An exposed protein surface rich in aromatic and aliphatic side chains poses an awkward chemical problem: a binder has to cover the greasy parts without stranding the charges around them. The surface in this case belonged to the ribosome maturation factor RimM from Bacteroidota, and the binder was a helical miniprotein of 93 residues. Every structure and outcome here was computed, and nothing was measured at the bench.

Target sequence: MDHKDYFYTGKILKPHGIHGALVIKIEVDFFDMLFDTVEYFFLEIDGYLVPFFISELTYNNQDTATAIFELIPDETEGKKFINTNLFLPNNMRPDNLVALSKYDHLQGYRIIDKNYGSLGTISAILHYSLNTVFQIYKDDCEVLIPATDAIVTDICDVSKEITINAPDGLIEIYLGEKNAEEE

Starting binder: SPFSPLTIAIRFLKGIRGLVERAPGDQGLIAATVQGLIEHLDDHKNGDKDIEKWIVDDKEVKSIVENPERLDPKTKKKLVKMLEKILAEVEAQ

Structure prediction before any mutation:
């Protein structure tokens, strides 16, 4: 099943109580804009996106909510859904946001290259016509790192860090150009 | 997976019924979800005859996938009745 028309929203962490309520991790920063209108989630089950209606959704904090799914009546059924990914249709995205890339949520994450080390935090994700890049400012120098599966080796959403393996010399080229510009 | 192919099909049917009843104007989503069910059934048609027996030959379901703009209130009622009938037959297994 093709997920192109849906965006990842979060995942089910654990049961809450004995009546089938489930704690979900919210992993999109705009979910507050959807909270009062969302009536379902699409659950990813064996590669299929299956709609499950919710009767109640309560924020616990900015990163988690508790959901009651109409068709999940108790804790025994709820346990089957631990670690299930949650999706919503793209037409529910805010009009002013274009998040079609799997890397678009990484703004503000720490970025660490396997060889160079810490580059600081991702200032922006820039979408050019043929490529997408992470924009970083290191020592007042703009560093542009391709946002591709070949370069990004790990994403840790819990610690808000990513690990990359940039091509040898790429980072140094950006940092070395500062001296040339002073002339 | 804790879910059998039949269980997944039942969940799809209940989800589609819910979308038709509560979000009837979201015709594209209803059609995409019906297409997801058809893909699931096709993936398991040679391995799960219960699914093939109960669901595959419904011409009206396939028509909705092909013409989502034509899900008017009369067609919606017809779809809900059909889904309820299929669910009753499948759940009696």
């Amino acid at each position: 099943m093709d997920h192109k028309d849906y965006f990842y929203t979060g995942k089910i962490l654990k049961p809450h109580g004995i009546h089938g309520a489930l704690v979900i991790k919210i992993e999109v920063d705009f979910f507050d804009m959807l909270f009062d209108t969302v009536e379902y989630f699409f659950l990813e089950i064996d590669g299929y996106l299956v709609p499950f209606f919710i009767s109640e959704l309560t924020y616990n904090n900015q990163d988690t909510a508790t959901a009651i799914f109409e068709l999940i009546p108790d804790e025994t059924e709820g346990k089957k859904f631990i670690n299930t990914n949650l999706f919503l249709p793209n037409n529910m995205r805010p009009d002013n946001l274009v998040a079609l890339s799997k890397y678009d949520h990484l703004q503000g994450y720490r970025i660490i290259d396997k060889n160079y080390g810490s580059l600081g935090t991702i200032s922006a994700i820039l979408h050019y016509s043929l490529n997408t890049v992470f924009q970083i400012y290191k020592d007042d120098c703009e560093v542009l790192i391709p946002a591709t599966d070949a370069i990004v080796t790990d994403i840790c959403d819990v610690s808000k860090e990513i690990t990359i393996n940039a091509p040898d010399g790429l980072i140094e080229i950006y940092l070395g150009e500062k001296n040339a510009e002073e002339e | 997976s804790p879910f059998s192919p039949l269980t997944i099909a039942i969940r799809f049917l209940k989800g589609i019924r819910g979308l038709v009843e509560r979000a009837p104007g979201d015709q594209g989503l209803i059609a995409a979800t019906v297409q997801g069910l058809i893909e699931h059934l096709d993936d398991h048609k040679n391995g799960d005859k219960d699914i093939e027996k109960w669901i595959v030959d419904d011409k009206e379901v396939k028509s909705i996938v092909e013409n989502p703009e034509r899900l008017d209130p009369k067609t919606k009622k017809k779809l809900v009745k059909m889904l309820e009938k299929i669910l009753a037959e499948v759940e009696a297994q």

In the starting model, the binder's first two helices and its N-terminal loop lay against target strands carrying Tyr40, Ile45 and the run from Tyr48 to Phe53. Mutations were all made in the binder, each mutant being built on the best design so far and compared with it.

The first mutant, G18I, replaced a helix 1 glycine that only grazed the target's Phe53. It ranked far worse, and the model could no longer place the binder with confidence. A rigid, β-branched side chain may not fit there.

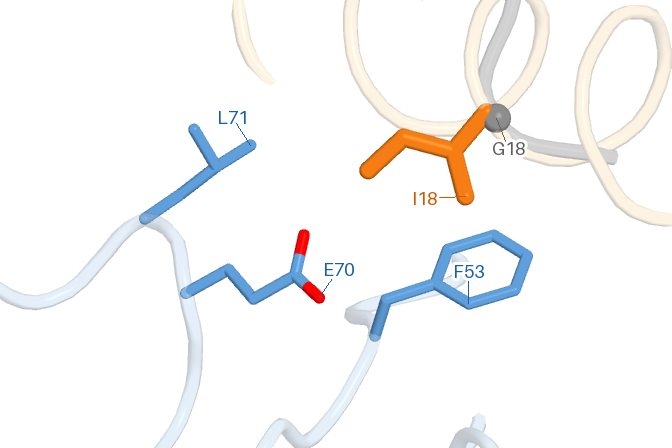
G18I near the target's Phe53, Glu70 and Leu71, with the old side chain in gray, the new one in orange and target residues in blue. Dashes in these pictures mark polar contacts in a single prediction; a bond that most other predictions lack is treated as absent in the text.

T33S trimmed a helix 2 threonine that rested on the target's Pro51. This came out behind in the prediction. Serine merely brushed Pro51 and the target's Phe42, suggesting that threonine's methyl group supplied useful packing.

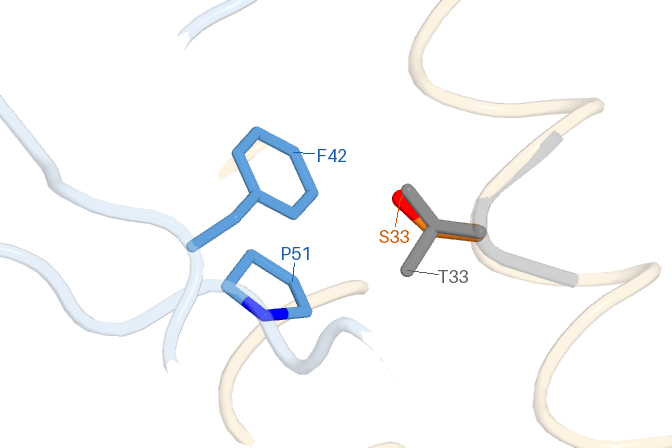
T33S beside the target's Phe42 and Pro51.

R11F/H44N changed two contact residues. Arg11 had leaned on the target's Phe52, hydrogen-bonded to its Leu71 backbone and formed a salt bridge with its Glu77, while His44 had touched its Tyr48. The ranking hardly moved, and neither mutation was kept. Phe11 traded the polar bonds for packing against the target's Ile45, Phe52 and Phe81, and Asn44 scarcely reached Tyr48. Gains and losses may have cancelled.

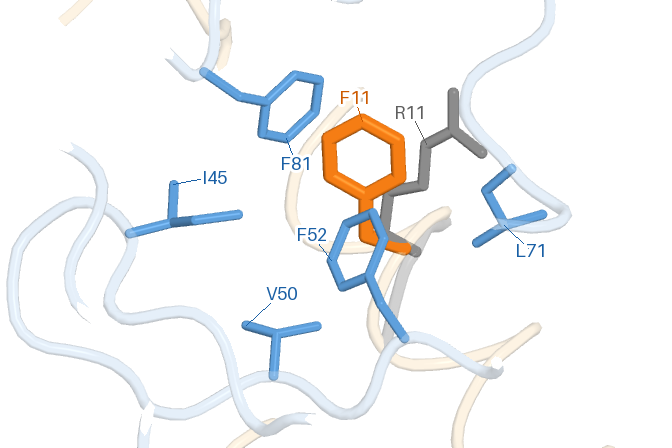
R11F among the target's Ile45, Val50, Phe52, Leu71 and Phe81.

P5H swapped a helix 1 proline that had no lasting contact with the target. The prediction was essentially unchanged. Histidine found no partner either, and the binder's His44 slipped off the target's Tyr48 at no apparent cost.

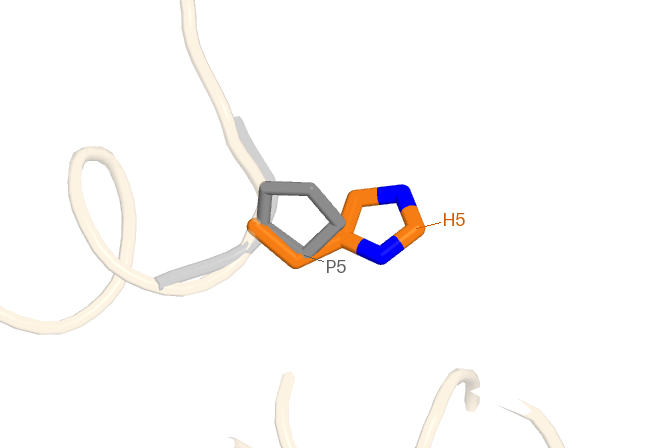
P5H, with no target residue close enough to draw.

In R22L/D43E, the outgoing Arg22 had lain on the target's Phe53 and paired with its Glu70, and Asp43 had hydrogen-bonded to its Tyr48. The mutant fell far behind. Glu43 preserved the hydrogen bond and Leu22 still touched Phe53, but the salt bridge was gone, as was the contact from the binder's His44. Losing arginine was a plausible cause, though the mutations were not separated.

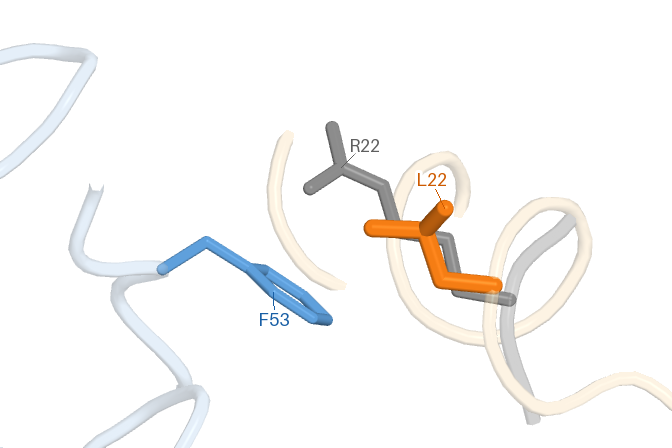
R22L against the target's Phe53.

G18N returned to the glycine at the edge of the target's Phe53. It ranked about level with the starting design, although Asn18 now packed against the ring. The position could evidently take a side chain, so isoleucine's trouble probably lay in its particular shape or greasiness.

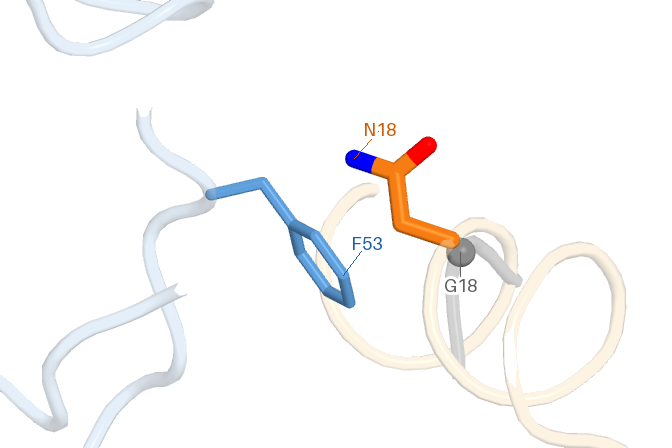
G18N next to the target's Phe53.

I16V/R22F shortened Ile16, which had no steady target contact, and replaced Arg22, the partner of the target's Phe53 and Glu70. It ranked much worse, with no reliable binding arrangement. Phenylalanine cannot form a salt bridge, and valine might have loosened the binder's own packing, but the model left no contacts to judge by.

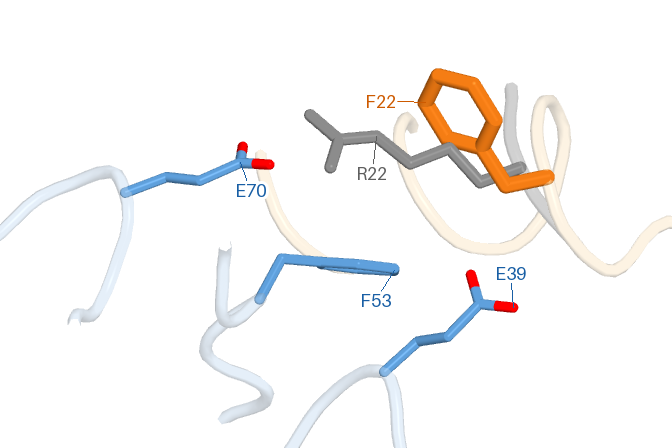
R22F with the target's Glu39, Phe53 and Glu70.

I16M altered that same noncontacting isoleucine alone, and came out behind. Met16 just skimmed the target's Pro51, which did not explain the loss. Isoleucine may have helped to hold the binder's helices in place.

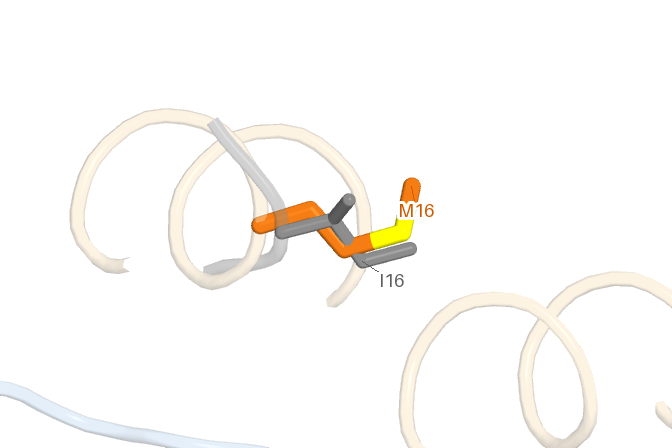
I16M, with no target residue within drawing range.

L19E/E39Q removed a leucine nestled against the target's Tyr40 and Phe53, along with a binder glutamate that lightly touched the target's Met1 and Tyr48. The pair ranked far worse and yielded no trustworthy pose. Burying a carboxylate among aromatic rings is costly, making L19E the likelier cause, although it was not tested alone.

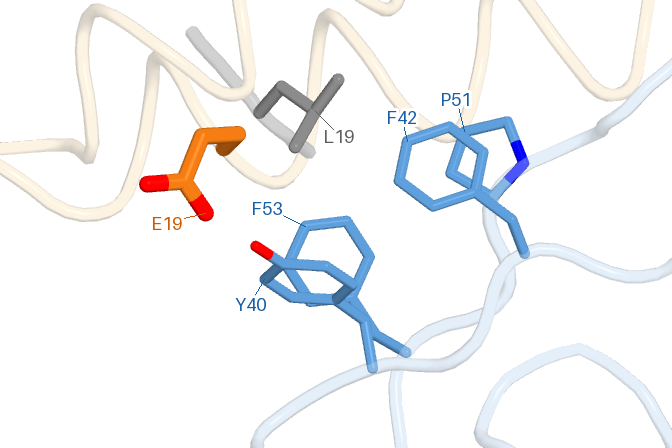
L19E among the target's Tyr40, Phe42, Pro51 and Phe53.

F3M/R22E changed the loop phenylalanine that covered the target's Ile45, Lys80 and Phe81, and reversed the charge of Arg22, which had paired with the target's Glu70. It came out far behind in the prediction. Met3 lost touch with Lys80, while Glu22 stayed on the target's Phe53 but sat near the target's Glu39. Repulsion had probably replaced attraction, and thinner packing may have added to the loss.

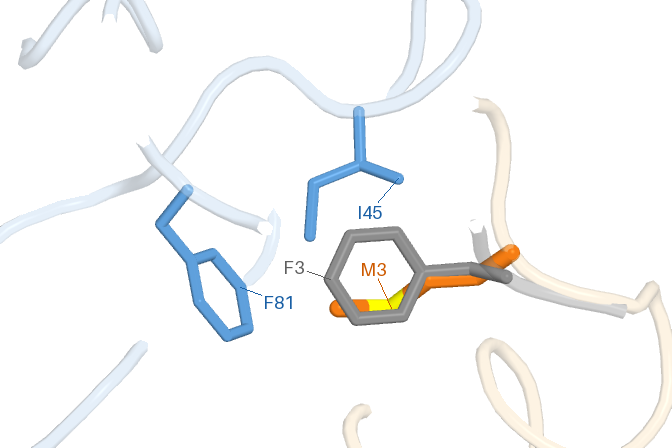
F3M beside the target's Ile45 and Phe81.

R11F/P68S again replaced the arginine that met the target's Phe52, Leu71 and Glu77, this time along with a loop proline that had no steady target contact. It came out ahead and became the best design so far, so both mutations were carried forward. Phe11 settled against the target's Ile45, Phe52 and Phe81, Ser68 made no stable contact, and the binder's Phe12 let go of the target's Leu49. An aromatic ring seemed well suited to this hydrophobic patch, but R11F had brought no net gain alongside H44N, so the credit belonged to the pair.

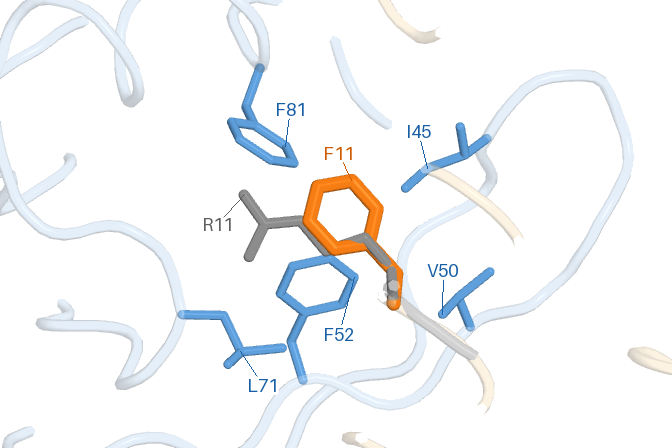
R11F surrounded by the target's Ile45, Val50, Phe52, Leu71 and Phe81.

F3L/R22Y revisited Phe3, on the target's Ile45, Lys80 and Phe81, and Arg22, on its Phe53 and Glu70. This ranked worse. Leu3 did not reach Lys80, and Tyr22 kept the Phe53 contact without the salt bridge. Among other shifts, the binder's Ser1 lost its hydrogen bond to the target's Asp46. Either mutation could have been responsible.

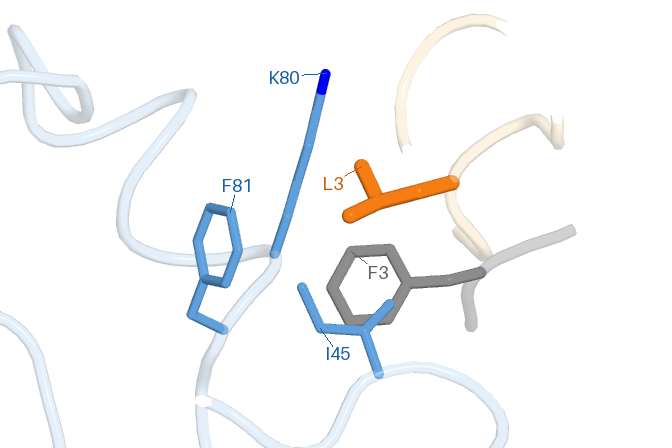
F3L near the target's Ile45, Lys80 and Phe81.

H40I exchanged a helix 2 histidine lying against the target's Tyr48. The result was roughly a tie, and histidine stayed. Ile40 packed against the same ring, so that contact apparently did not need an imidazole.

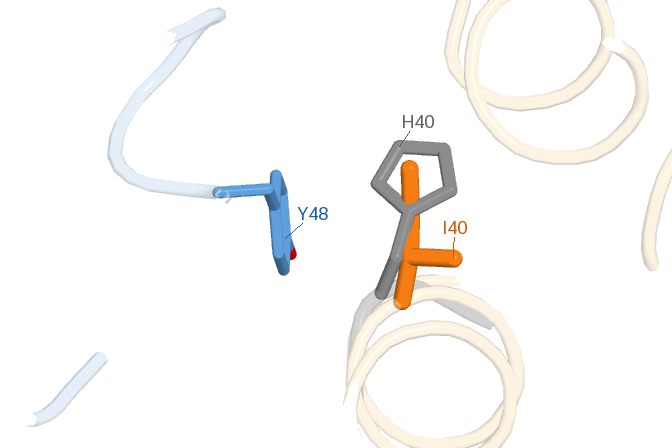
H40I alongside the target's Tyr48.

D58L replaced a helix 3 aspartate that made no lasting contact with RimM. It ranked better and was carried forward in the new best design so far. Leu58 had no steady target contact either. Elsewhere, the binder's Phe12 regained the target's Leu49, and the binder's Asp26 left the target's Tyr128 and Ser129. These shifts offered no clear explanation, though leucine favors helices more than aspartate does and may have steadied the fold.

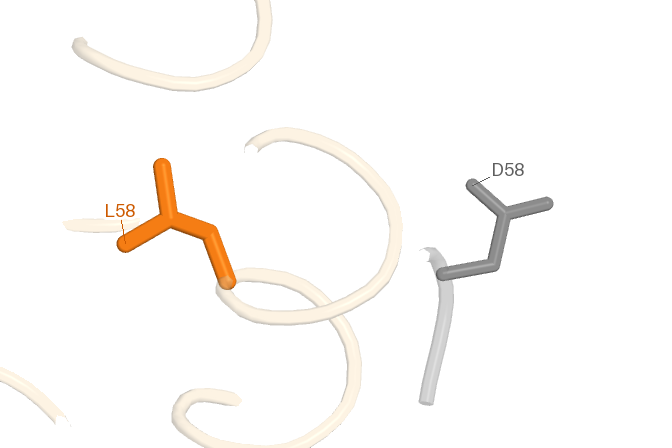
D58L, with no target residue near enough to show.

D57E lengthened the neighboring aspartate, likewise without a steady partner on the target. The prediction barely changed, and the mutation was dropped. Glu57 kept the same charge and also stayed off the interface.

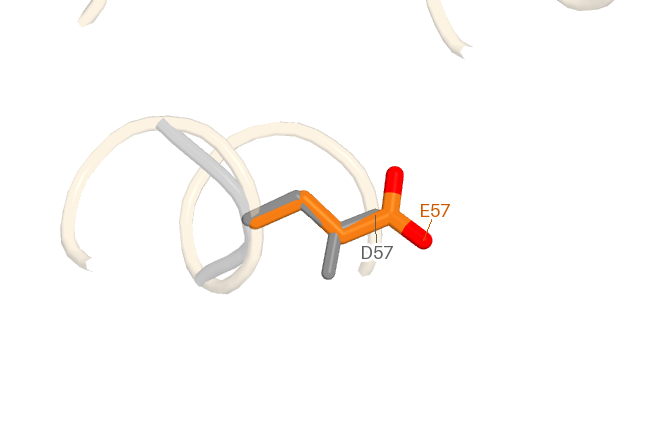
D57E, with no target residue close enough to appear.

G36M added a long side chain to helix 2, where glycine had been in faint contact with the target's Met1 and Tyr48. It ranked far worse, even though Met36 packed against the target's Leu49 and the binder's His44 returned to Tyr48. The bulk may have kept the helix from seating properly.

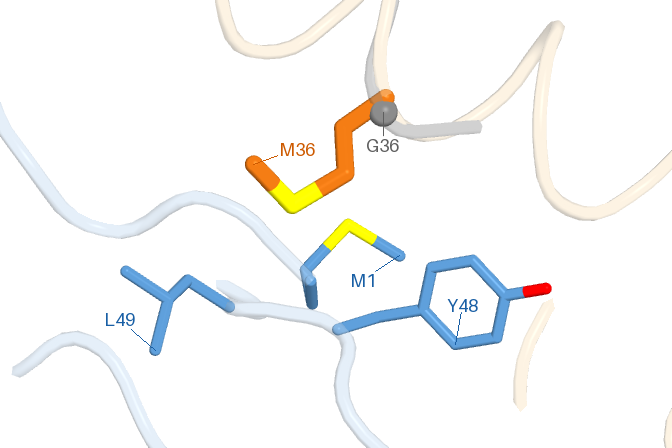
G36M near the target's Met1, Tyr48 and Leu49.

K14L/R22K replaced a lysine resting on the target's Leu71 and the arginine spanning its Phe53 and Glu70. The mutant came out well behind, a large loss. Yet both new residues kept those contacts, salt bridge included, and only the binder's Phe12 lost its hold on the target's Leu49. The contacts did little to explain this. Arginine's flat guanidinium group may matter beyond its charge, or K14L may have done the damage.

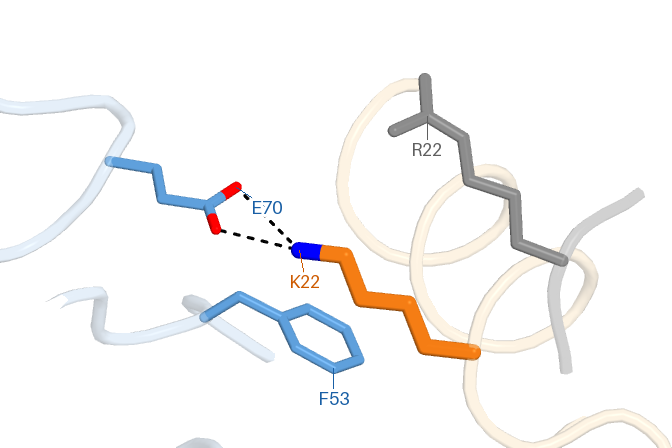
R22K with the target's Phe53 and Glu70.

L19I substituted an isomer for the leucine that by now touched the target's Tyr40, Pro51 and Phe53. It ranked far worse. Ile19 held on to Pro51 and Phe53 but missed Tyr40, and the binder's Leu29 lost the target's Tyr6. Hydrophobicity alone seemed insufficient here, with leucine's shape and reach also counting.

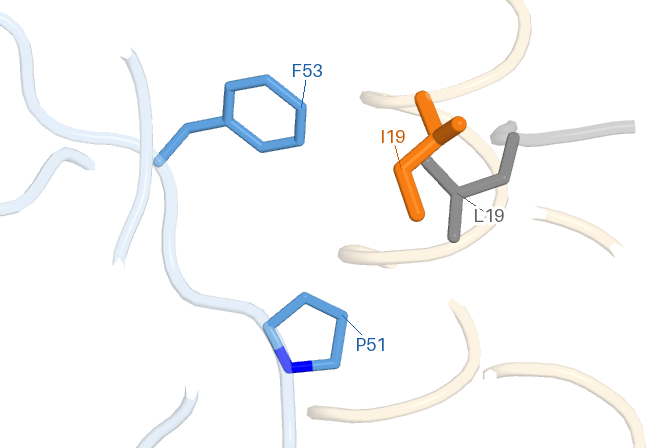
L19I against the target's Pro51 and Phe53.

The best design overall carried R11F/D58L/P68S. It ranked far better than the start, and its interface was predicted with confidence.

Final binder: SPFSPLTIAIFFLKGIRGLVERAPGDQGLIAATVQGLIEHLDDHKNGDKDIEKWIVDLKEVKSIVENSERLDPKTKKKLVKMLEKILAEVEAQ

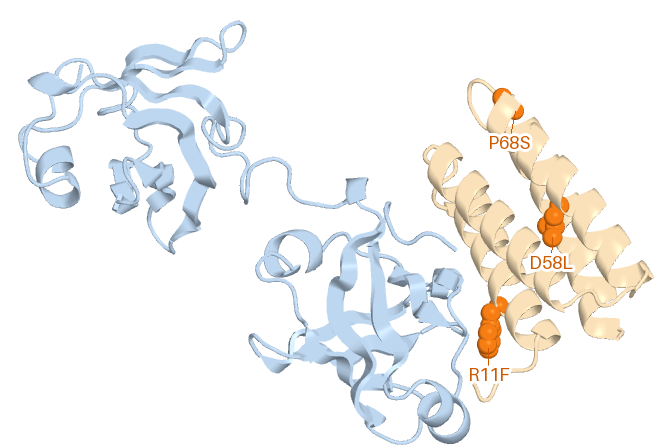
The final complex, with the target in pale blue, the binder in pale orange and the side chains that differ from the start as orange spheres.

For this face of RimM, the predictions favor closely fitted hydrophobic side chains with a few polar contacts around them. The clearest preferences were for leucine at binder position 19, against the target's Tyr40, Pro51 and Phe53, and threonine at 33, on Pro51. The best design also placed the binder's Phe3 and Phe11 around the target's Phe81, with Phe11 reaching Phe52, though neither was tested alone. The binder's Ile8, Phe12 and Leu29 completed the greasy surface but were never varied.

Arginine at binder position 22, spanning the target's Phe53 and Glu70, looks worth keeping: every mutant lacking it ranked worse, although each carried a second mutation. The binder's Asp43 hydrogen-bonded to the target's Tyr48, a ring that accepted either histidine or isoleucine from position 40. The predictions argue against isoleucine at 18 or 19, methionine at 16, bulk at 36 and, more tentatively, negative charge at 19 or 22. Added contacts did not reliably improve the ranking, while leucine at 58, away from the interface, did.